The target is a DUF86 domain-containing protein.

Target sequence, whose residues carry no prefix: MPSPGLVGRISRFKVAISRLKSIRSMGRERYFSDPFVMDSTERNFQVAIEAVLDVGSFIVARKGGPVPSKYREIGPLLVDMGVLDRADGEIVSSLAGLRNILVHSYSEVDHEILLSLLDRVEELEHVMSEMLGYMERERIDP

Starting antibody Fv, with heavy (H:) and light (L:) chains each numbered sequentially: VH: QVQLQQPGSELVRPGASVKLSCKASGYTFTNYYMHWVKQRPGQGLEWIGNILPRKGKTNYNEKFKRKATLTVDTSSNTAYMELSSLTSEDSAVYFCTVGNFKYWGQGTSVTVSS VL: DVVMTQTPLSLPVSLGDQASISCRSSQSFSEYSFFIFIHWYLQKPGQSPKLLIYKISNRASGVPDRFSGSGSGTDFTLKISRVEAEDLGVYFCSQRLINRLTFGGGTKLEIK

Predicted structure:
Amino acid sequence: MPSPGLVGRISRFKVAISRLKSIRSMGRERYFSDPFVMDSTERNFQVAIEAVLDVGSFIVARKGGPVPSKYREIGPLLVDMGVLDRADGEIVSSLAGLRNILVHSYSEVDHEILLSLLDRVEELEHVMSEMLGYMERERIDP
Amino acid sequence: QVQLQQPGSELVRPGASVKLSCKASGYTFTNYYMHWVKQRPGQGLEWIGNILPRKGKTNYNEKFKRKATLTVDTSSNTAYMELSSLTSEDSAVYFCTVGNFKYWGQGTSVTVSS
Amino acid sequence: DVVMTQTPLSLPVSLGDQASISCRSSQSFSEYSFFIFIHWYLQKPGQSPKLLIYKISNRASGVPDRFSGSGSGTDFTLKISRVEAEDLGVYFCSQRLINRLTFGGGTKLEIK
């Protein structure tokens, strides 16, 4: 039985990634010339990151893992459960840190750093693909 | 060429405020974070904060959040830092820098004297 | 806040020596691998800092190849393979996160 909340998160992840790739193709000058582009980048990173964390938390819960009390715990738990290798788990932990900054400190985000992260969007896709592949192989229903 | 022009020195009294300027040229002023850095004599560097002129948005080191106010004037390509309620601990050289710390002004020496 | 600790505070050398300067973060960077921007600077007396190395190991434009940076986790190193007179001064590291930056306390490279 599908979970409408998680399916919606995965769908929004795909849209957010597509938008981030489009923003990346604009280049630095266009990015900094338009505050709407910068704001869109913040929002779409937040959406994509929250989707990764939500899918990860869902897997932990369905495999009977401890309920994470902080987003930062999700990456290590997925590594311990064999869902992700260590490098991918560290990516998830870094995403948890970024999400906390985006949610609590929007006005304080350094857009030079955020712009540089657009070159790493494929790492977010990779992590999501590994988690969704694990769910399919283990027949975990979203 | 990227240039950041700062006044050489400012002499100010305790309790007063001072507004330091950093006039930029040679790049698109609105599209690069301007950073401010403090250096007391014989001591290391302290990051004060930054501002992105296009958005006017600022990030502050918590230590300086009630001491420094960062602003810009995009019509003159000039960044400003106002230091308030000056004490002797504010006597230092203050640098502006852009381009992810590649380009630096020569610094303004602020002396707070009683 | 993250503290960046540099060692040594003073590094006396002879010209032609190899020099090594260490910078340690109070916080592990493995949890923030996306955000790690460790930079190194040289400041000569009466001058502004000059960027030498950015993002741990990349030399800035015009910086000689005798300068190299390395490190991971909490420990980062700047090496100078053969010290020249123009290399004397105070070296700083910095850590830049998405919303803050911290400098190390500095290392004075000076003649014995």

All structures and binding effects here are computed, not measured.

Problem: H:Lys55 lies against Met38 and forms a salt bridge with Asp39, L:Tyr32 grazes Ser94 and Gly97, and L:Phe34 sits among helical residues including Leu95, Leu117 and Leu124. How does the mutant H:p.Lys55Arg/L:p.Tyr32Arg/L:p.Phe34Trp compare with the starting design?

Solution: It is predicted to boost binding and becomes the reference, the design on which further swaps are built and judged. H:Arg55 keeps the old contacts and adds Pro35, while L:Arg32 reaches Ile91 and Arg120. L:Trp34 stays among the leucines, meets Phe45 and hydrogen-bonds to Ser94 and Glu123. Its larger ring may fill this hydrophobic groove better, though the swaps cannot be credited separately.

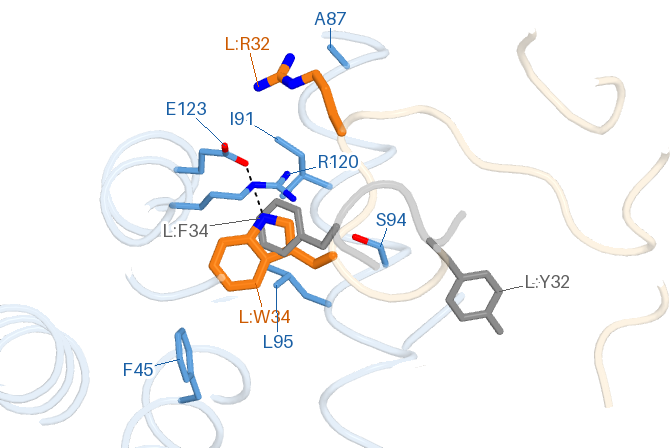
L:p.Phe34Trp/L:p.Tyr32Arg near Phe45, Ile91, Arg120 and Glu123, with old side chains gray, new ones orange and target residues blue. Only one of the repeated predictions is pictured each time, with dashes for its possible hydrogen bonds; the text follows the consensus of the predictions, so the two can differ.

Problem: H:Tyr33 hydrogen-bonds to the backbone of Val109 and His111, and H:Asn100 in CDR-H3 rests on Glu112. What does H:p.Tyr33His/H:p.Asn100Arg do?

Solution: The predicted effect is negative, so the reference stands. H:His33 trades the backbone bonds for a bond to Asp110, and H:Arg100 only skims Glu112 and Ser116. The added positive charge finds no salt bridge that might repay the lost contacts.

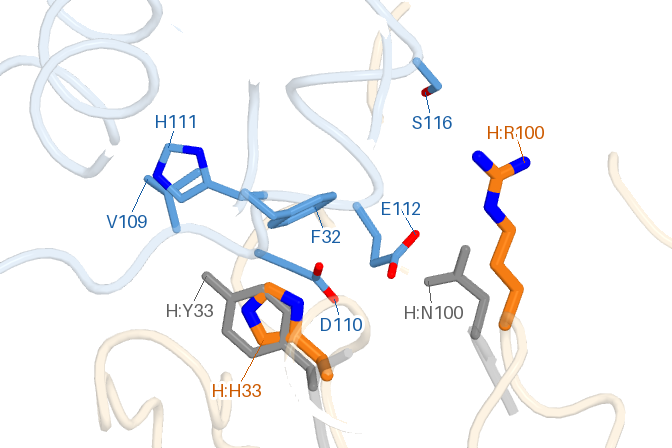
H:p.Tyr33His/H:p.Asn100Arg beside Val109, Asp110, His111 and Glu112.

Problem: H:Arg54 bonds to the Phe32 backbone and touches Ser33, while L:Phe35 covers Ser94, Gly97 and Ile101. How does H:p.Arg54Ile/L:p.Phe35Ile fare?

Solution: The mutant is computed to be favorable and is carried forward. H:Ile54 fits against Ser33 and Pro35, and L:Ile35 against Gly97 and Leu98. H:Arg55 also gains salt bridges to Glu42 and Glu108. Compact nonpolar side chains may suit these helix surfaces, and removing a neighboring charge may help H:Arg55 settle among the acids.

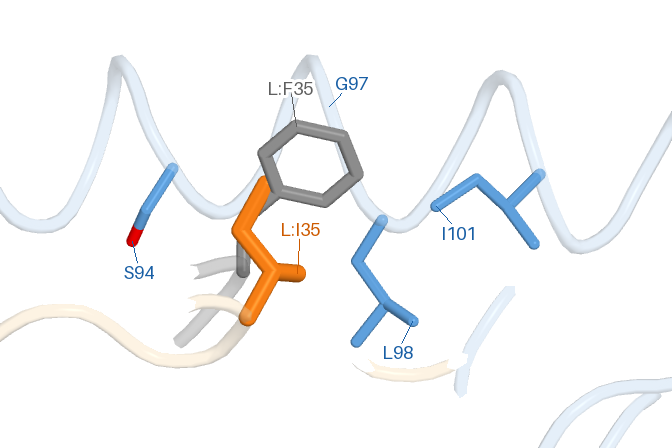
L:p.Phe35Ile with Ser94, Gly97, Leu98 and Ile101.

Problem: In CDR-L3, L:Arg96 forms a salt bridge with Asp110 and leans on Ile113. What follows from L:p.Arg96Phe?

Solution: This swap is predicted to diminish binding and is dropped. L:Phe96 touches both residues but cannot pair with the aspartate's charge, which is the likely cost.

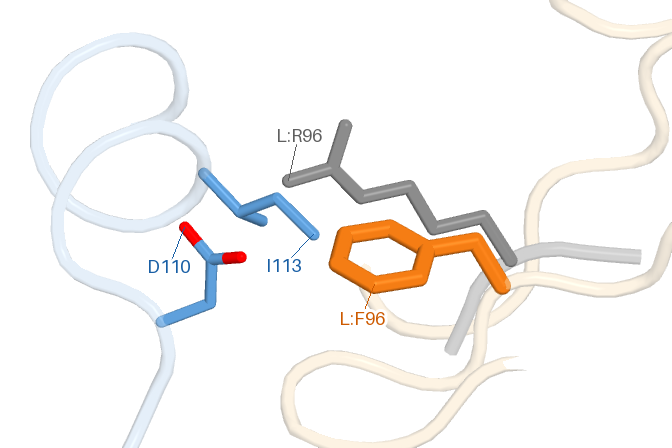
L:p.Arg96Phe next to Asp110 and Ile113.

Problem: L:Ile36 in CDR-L1 makes no lasting contact with the target. What is the effect of L:p.Ile36Ser?

Solution: The predicted effect is positive, and the mutant becomes the reference. L:Ser36 also stays clear of the target, although L:Trp34 picks up Ile91. Direct contacts do not explain the gain; a small polar residue may let the loop sit more comfortably.

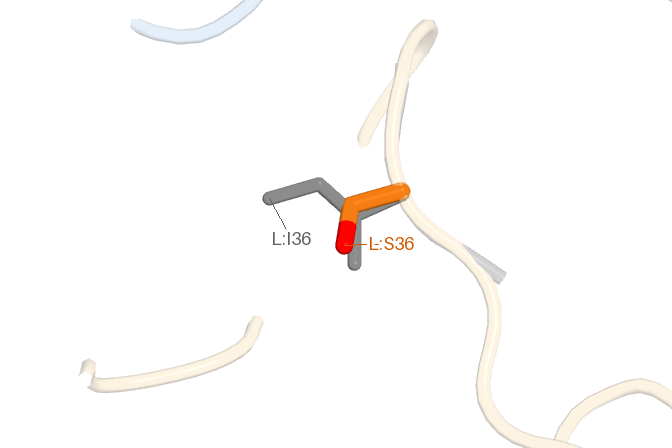
L:p.Ile36Ser, with no target residue near enough to draw.

Problem: L:Arg32 lies along Ala87 and Ile91, close to the like charge of Arg120. Both it and L:Ser33 make backbone hydrogen bonds to Arg120. What happens with L:p.Arg32Val/L:p.Ser33Pro?

Solution: The pair is computed to be unfavorable and is set aside. L:Val32 moves to Ser93 and Ser94, L:Pro33 meets Glu90, and L:Ser30 loses Glu90. The bonds to Arg120 vanish, perhaps because proline, rigid and lacking an amide hydrogen, reshapes the loop.

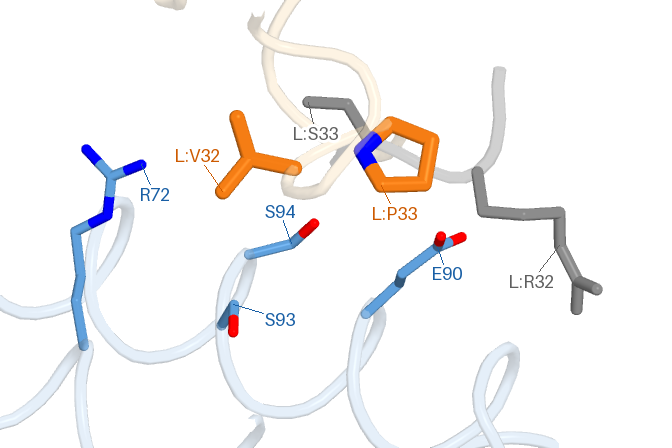
L:p.Arg32Val/L:p.Ser33Pro near Glu90, Ser93 and Ser94, with the old binder overlaid on the new pose.

Problem: L:Ser30 hydrogen-bonds to Glu90, and L:Ser33 bonds through its backbone to Arg120. How does removing their hydroxyls with L:p.Ser30Ala/L:p.Ser33Ala turn out?

Solution: It is predicted to diminish binding, so both serines stay. L:Ala33 keeps its backbone bond and adds another to Ser94, but L:Ala30 loses the Glu90 bond, and L:Arg32 lets go of Ile91 and Arg120. These losses apparently outweigh new contacts around Ser94.

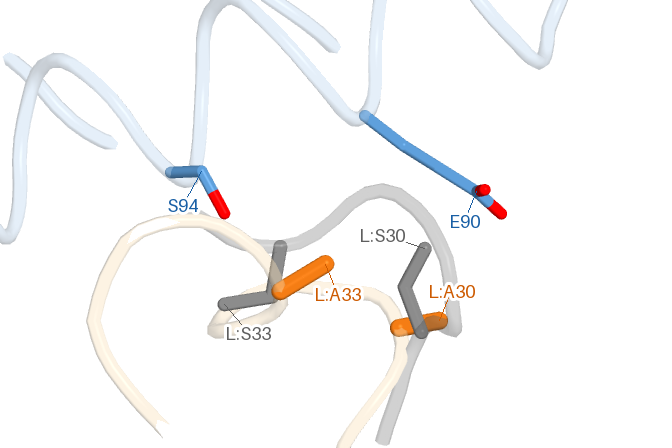
L:p.Ser30Ala/L:p.Ser33Ala beside Glu90 and Ser94.

Problem: H:Thr58 only brushes Glu108, and L:Leu97 is just within reach of Ile113. What does H:p.Thr58Tyr/L:p.Leu97Phe bring?

Solution: The mutant is predicted to boost binding and takes over as the reference. Both aromatic rings remain as peripheral as their predecessors, and L:Trp34 loses Ile91, so the contacts leave this result unexplained.

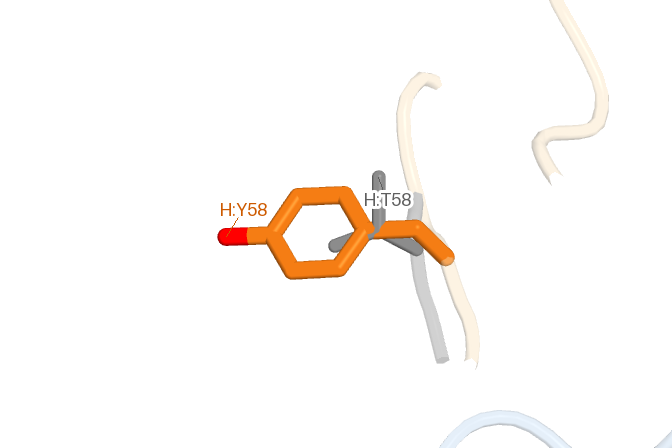
H:p.Thr58Tyr, with no target residue close enough to show.

Problem: H:Tyr33 now bonds to Glu108 as well as the Val109 and His111 backbone, and lies over Asp110. H:Ile54 touches Ser33 and Pro35. How does H:p.Tyr33Asp/H:p.Ile54Leu compare?

Solution: The predicted effect is strongly negative, and neither swap is kept. H:Asp33 loses the tyrosine's bonds and puts a negative charge beside Asp110, while H:Leu54 retains only Pro35. Repulsion from this acidic loop is a plausible cause, though it is not tested alone.

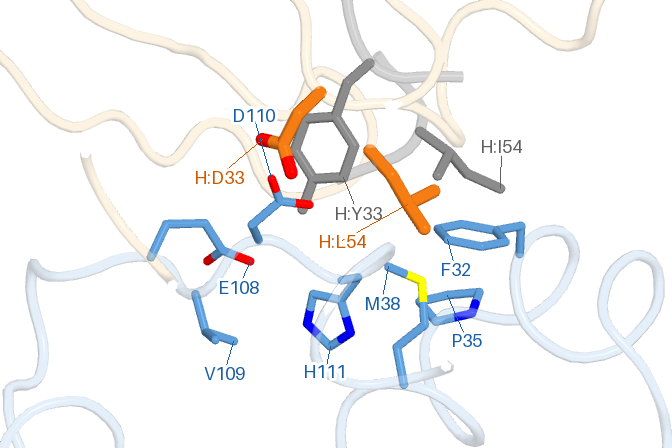
H:p.Tyr33Asp/H:p.Ile54Leu with Pro35, Glu108, Asp110 and His111.

Problem: L:Phe37 presses against Ile113, and L:Asn99 against Ile101. What comes of L:p.Phe37Met/L:p.Asn99Ser?

Solution: This mutant is computed to be unfavorable, leaving the reference unchanged. L:Met37 leaves Ile113 and only grazes Arg120, while L:Ser99 scarcely reaches Ile101. Poorer coverage of these nonpolar side chains probably accounts for the loss.

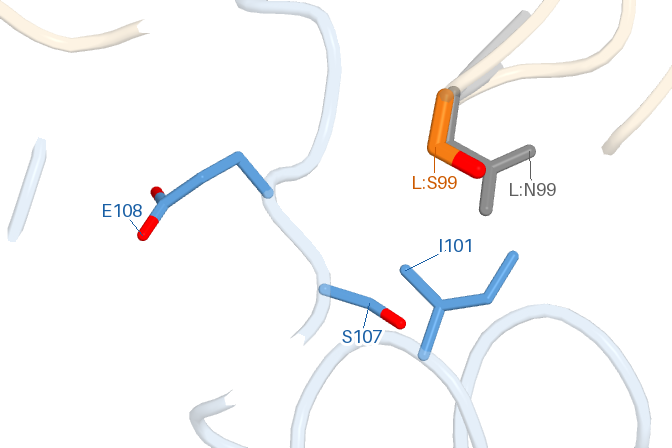
L:p.Asn99Ser near Ile101, Ser107 and Glu108.

Problem: L:Ser33, next to L:Trp34, engages the target only through its backbone bond to Arg120. What does L:p.Ser33Tyr do?

Solution: The swap is predicted to diminish binding sharply and is discarded. L:Tyr33 makes broad contact with Leu95, Leu117 and Leu124 and bonds to Arg120 and Glu123, but L:Ser30 loses Glu90 and L:Arg32 loses Ala87. The ring may crowd the groove that L:Trp34 already occupies, displacing the rest of the loop.

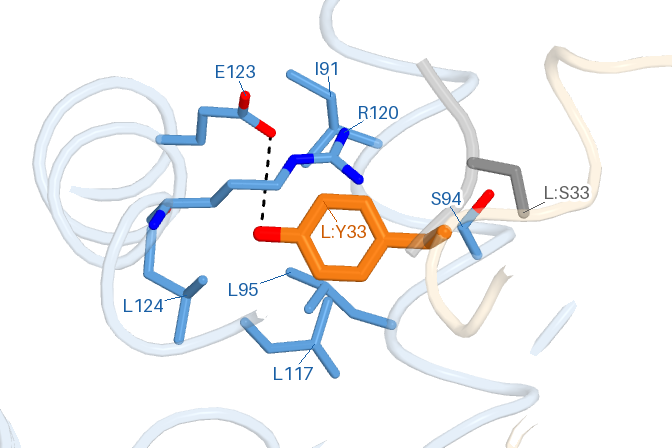
L:p.Ser33Tyr among Leu95, Leu117, Arg120, Glu123 and Leu124.

Problem: H:Asn100 now has only faint contact with Glu112, as L:Phe97 does with Ile113. How does H:p.Asn100Tyr/L:p.Phe97Ile fare?

Solution: Its predicted effect is negative, so the reference holds. H:Tyr100 merely skims Ile113, L:Ile97 has no persistent partner, and H:Leu52 loses Met38. These small shifts offer no firm explanation.

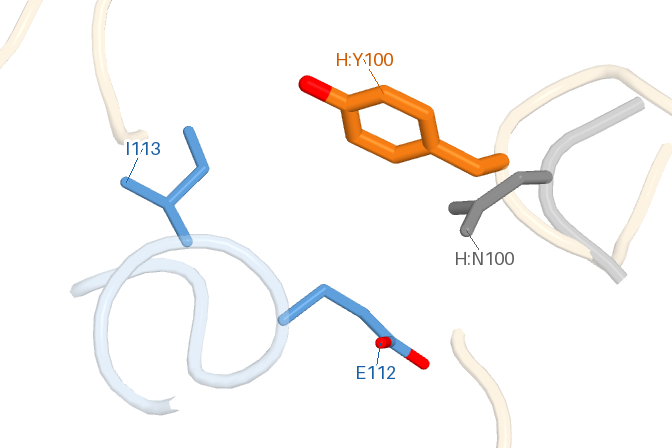
H:p.Asn100Tyr beside Glu112 and Ile113.

Problem: L:Arg32 rests on Ala87 and Ile91 and, like L:Ser33, makes a backbone bond to Arg120. What happens when L:p.Arg32Asn/L:p.Ser33Arg moves the charge along the loop?

Solution: The change is computed to be unfavorable and is not adopted. L:Asn32 bonds to Arg72 and Ser94 instead, and L:Arg33 forms a salt bridge with Glu90, which loses its bond to L:Ser30. The new ion pair seems not to compensate for the contacts surrendered.

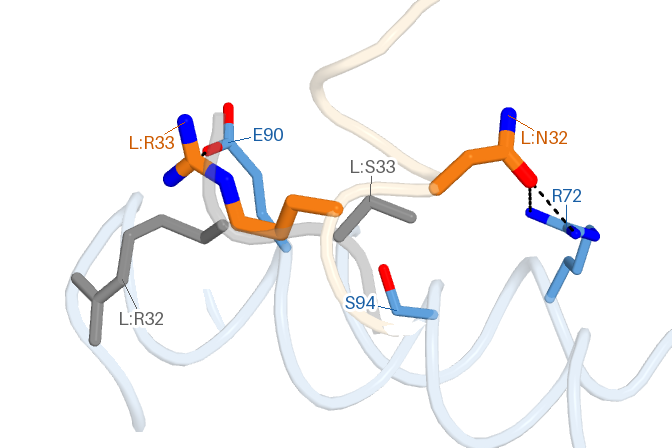
L:p.Arg32Asn/L:p.Ser33Arg near Arg72, Glu90 and Ser94, with the old binder overlaid on the new pose.

Problem: In CDR-H1, H:Tyr32 touches and hydrogen-bonds to Arg28, while H:Tyr33 engages the stretch from Glu108 to Glu112. What is the result of H:p.Tyr32Glu/H:p.Tyr33Gln?

Solution: The mutant is predicted to boost binding and becomes the reference. H:Glu32 forms a salt bridge with Arg28, despite lying near Glu112, and H:Gln33 hydrogen-bonds to Asp110. The charge pair may offset the lost aromatic contacts. Histidine also bonds to Asp110 in an unfavorable mutant, so that bond alone is unlikely to explain the gain.

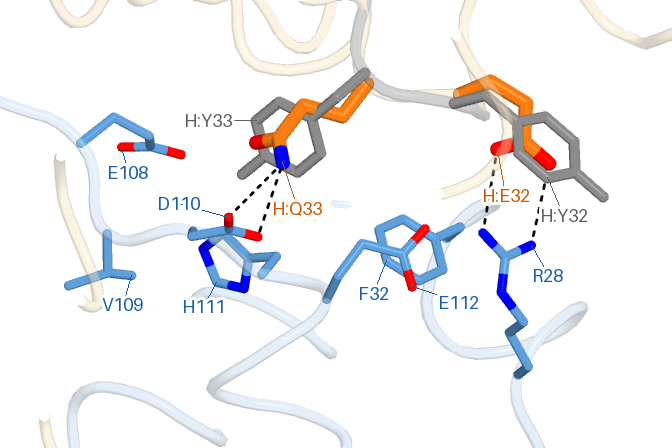
H:p.Tyr32Glu/H:p.Tyr33Gln with Arg28, Asp110 and Glu112.

Problem: L:Arg32 now adds a salt bridge with Glu123 to its Ala87, Ile91 and Arg120 contacts. L:Arg96 still holds Asp110 and Ile113. How does L:p.Arg32His/L:p.Arg96Lys compare?

Solution: It is computed to be highly unfavorable, and both arginines remain. L:Lys96 preserves the salt bridge and packing, whereas L:His32 only brushes Ser94, and L:Ser30 loses Glu90. This points to CDR-L1 as the likelier source, without clearing the lysine.

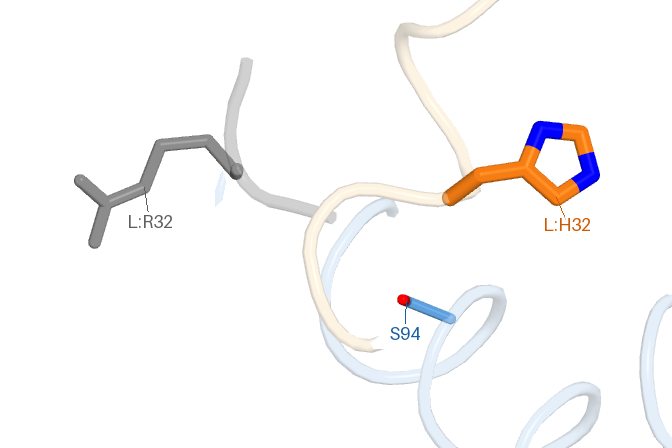
L:p.Arg32His near Ser94, with the old binder overlaid on the new pose.

Problem: L:Ser30 bonds to Glu90, while L:Arg32 spans Ala87, Ile91, Arg120 and Glu123. What follows from L:p.Ser30Leu/L:p.Arg32Val?

Solution: The predicted effect is strongly negative, and the mutant is dropped. L:Leu30 touches Glu90 without a hydrogen bond, and L:Val32 has only glancing contact with Ser94. Nonpolar side chains probably cannot replace the polar links along this charged rim.

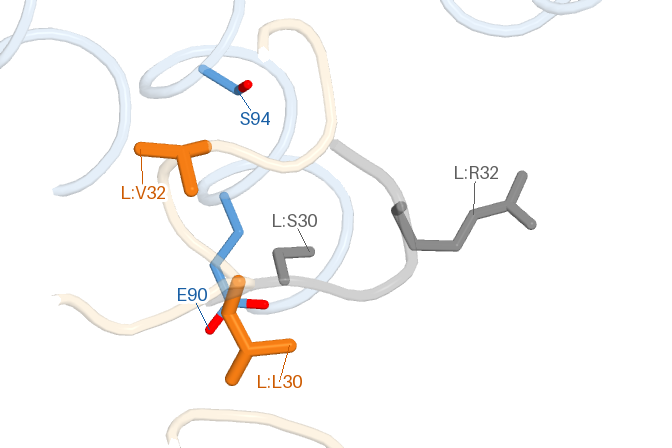
L:p.Ser30Leu/L:p.Arg32Val near Glu90 and Ser94, with the old binder overlaid on the new pose.

The best design overall carries H:p.Tyr32Glu/H:p.Tyr33Gln/H:p.Arg54Ile/H:p.Lys55Arg/H:p.Thr58Tyr and L:p.Tyr32Arg/L:p.Phe34Trp/L:p.Phe35Ile/L:p.Ile36Ser/L:p.Leu97Phe. It is predicted to bind far better than the start, with a confidently modelled interface.

Final sequence: VH: QVQLQQPGSELVRPGASVKLSCKASGYTFTNEQMHWVKQRPGQGLEWIGNILPIRGKYNYNEKFKRKATLTVDTSSNTAYMELSSLTSEDSAVYFCTVGNFKYWGQGTSVTVSS VL: DVVMTQTPLSLPVSLGDQASISCRSSQSFSERSWISFIHWYLQKPGQSPKLLIYKISNRASGVPDRFSGSGSGTDFTLKISRVEAEDLGVYFCSQRFINRLTFGGGTKLEIK

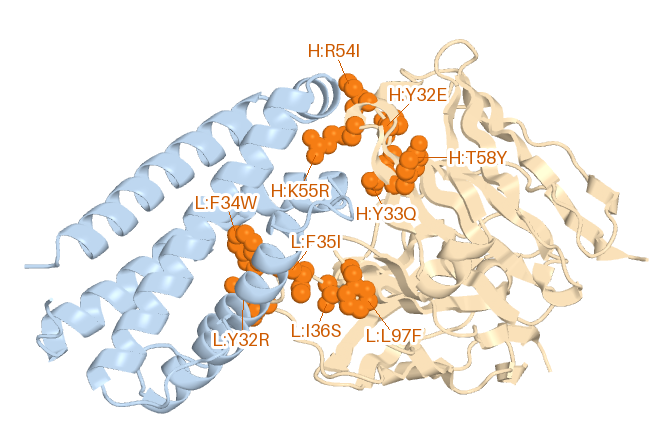
The whole final complex, with the target pale blue, the binder pale orange and side chains that differ from the start as orange spheres.

Against this target, the predictions favor a large aromatic, L:Trp34, in the groove lined by Phe45, Leu95, Leu117 and Leu124. Around it they favor a long, positive L:Arg32 reaching Ile91 and Glu123, a small L:Ser33, and the L:Ser30 hydroxyl at Glu90. Nonpolar L:Ile35, L:Phe37 and L:Ile98 cover the adjoining surface of Leu98, Ile101 and Ile113.

Elsewhere, the predictions favor matched charges: L:Arg96 at Asp110, H:Arg55 among Asp39, Glu42 and Glu108, and H:Glu32 at Arg28. Neutral, polar H:Gln33 faces Asp110, and compact H:Ile54 covers Pro35. Most of these preferences come from combined swaps, so individual roles remain inferred. The predictions argue against placing an acid beside Asp110, removing that residue's positive partner, replacing L:Ser33 with a bulky ring, or gaining contacts at the cost of CDR-L1's hold on Glu90, Ile91 and Arg120.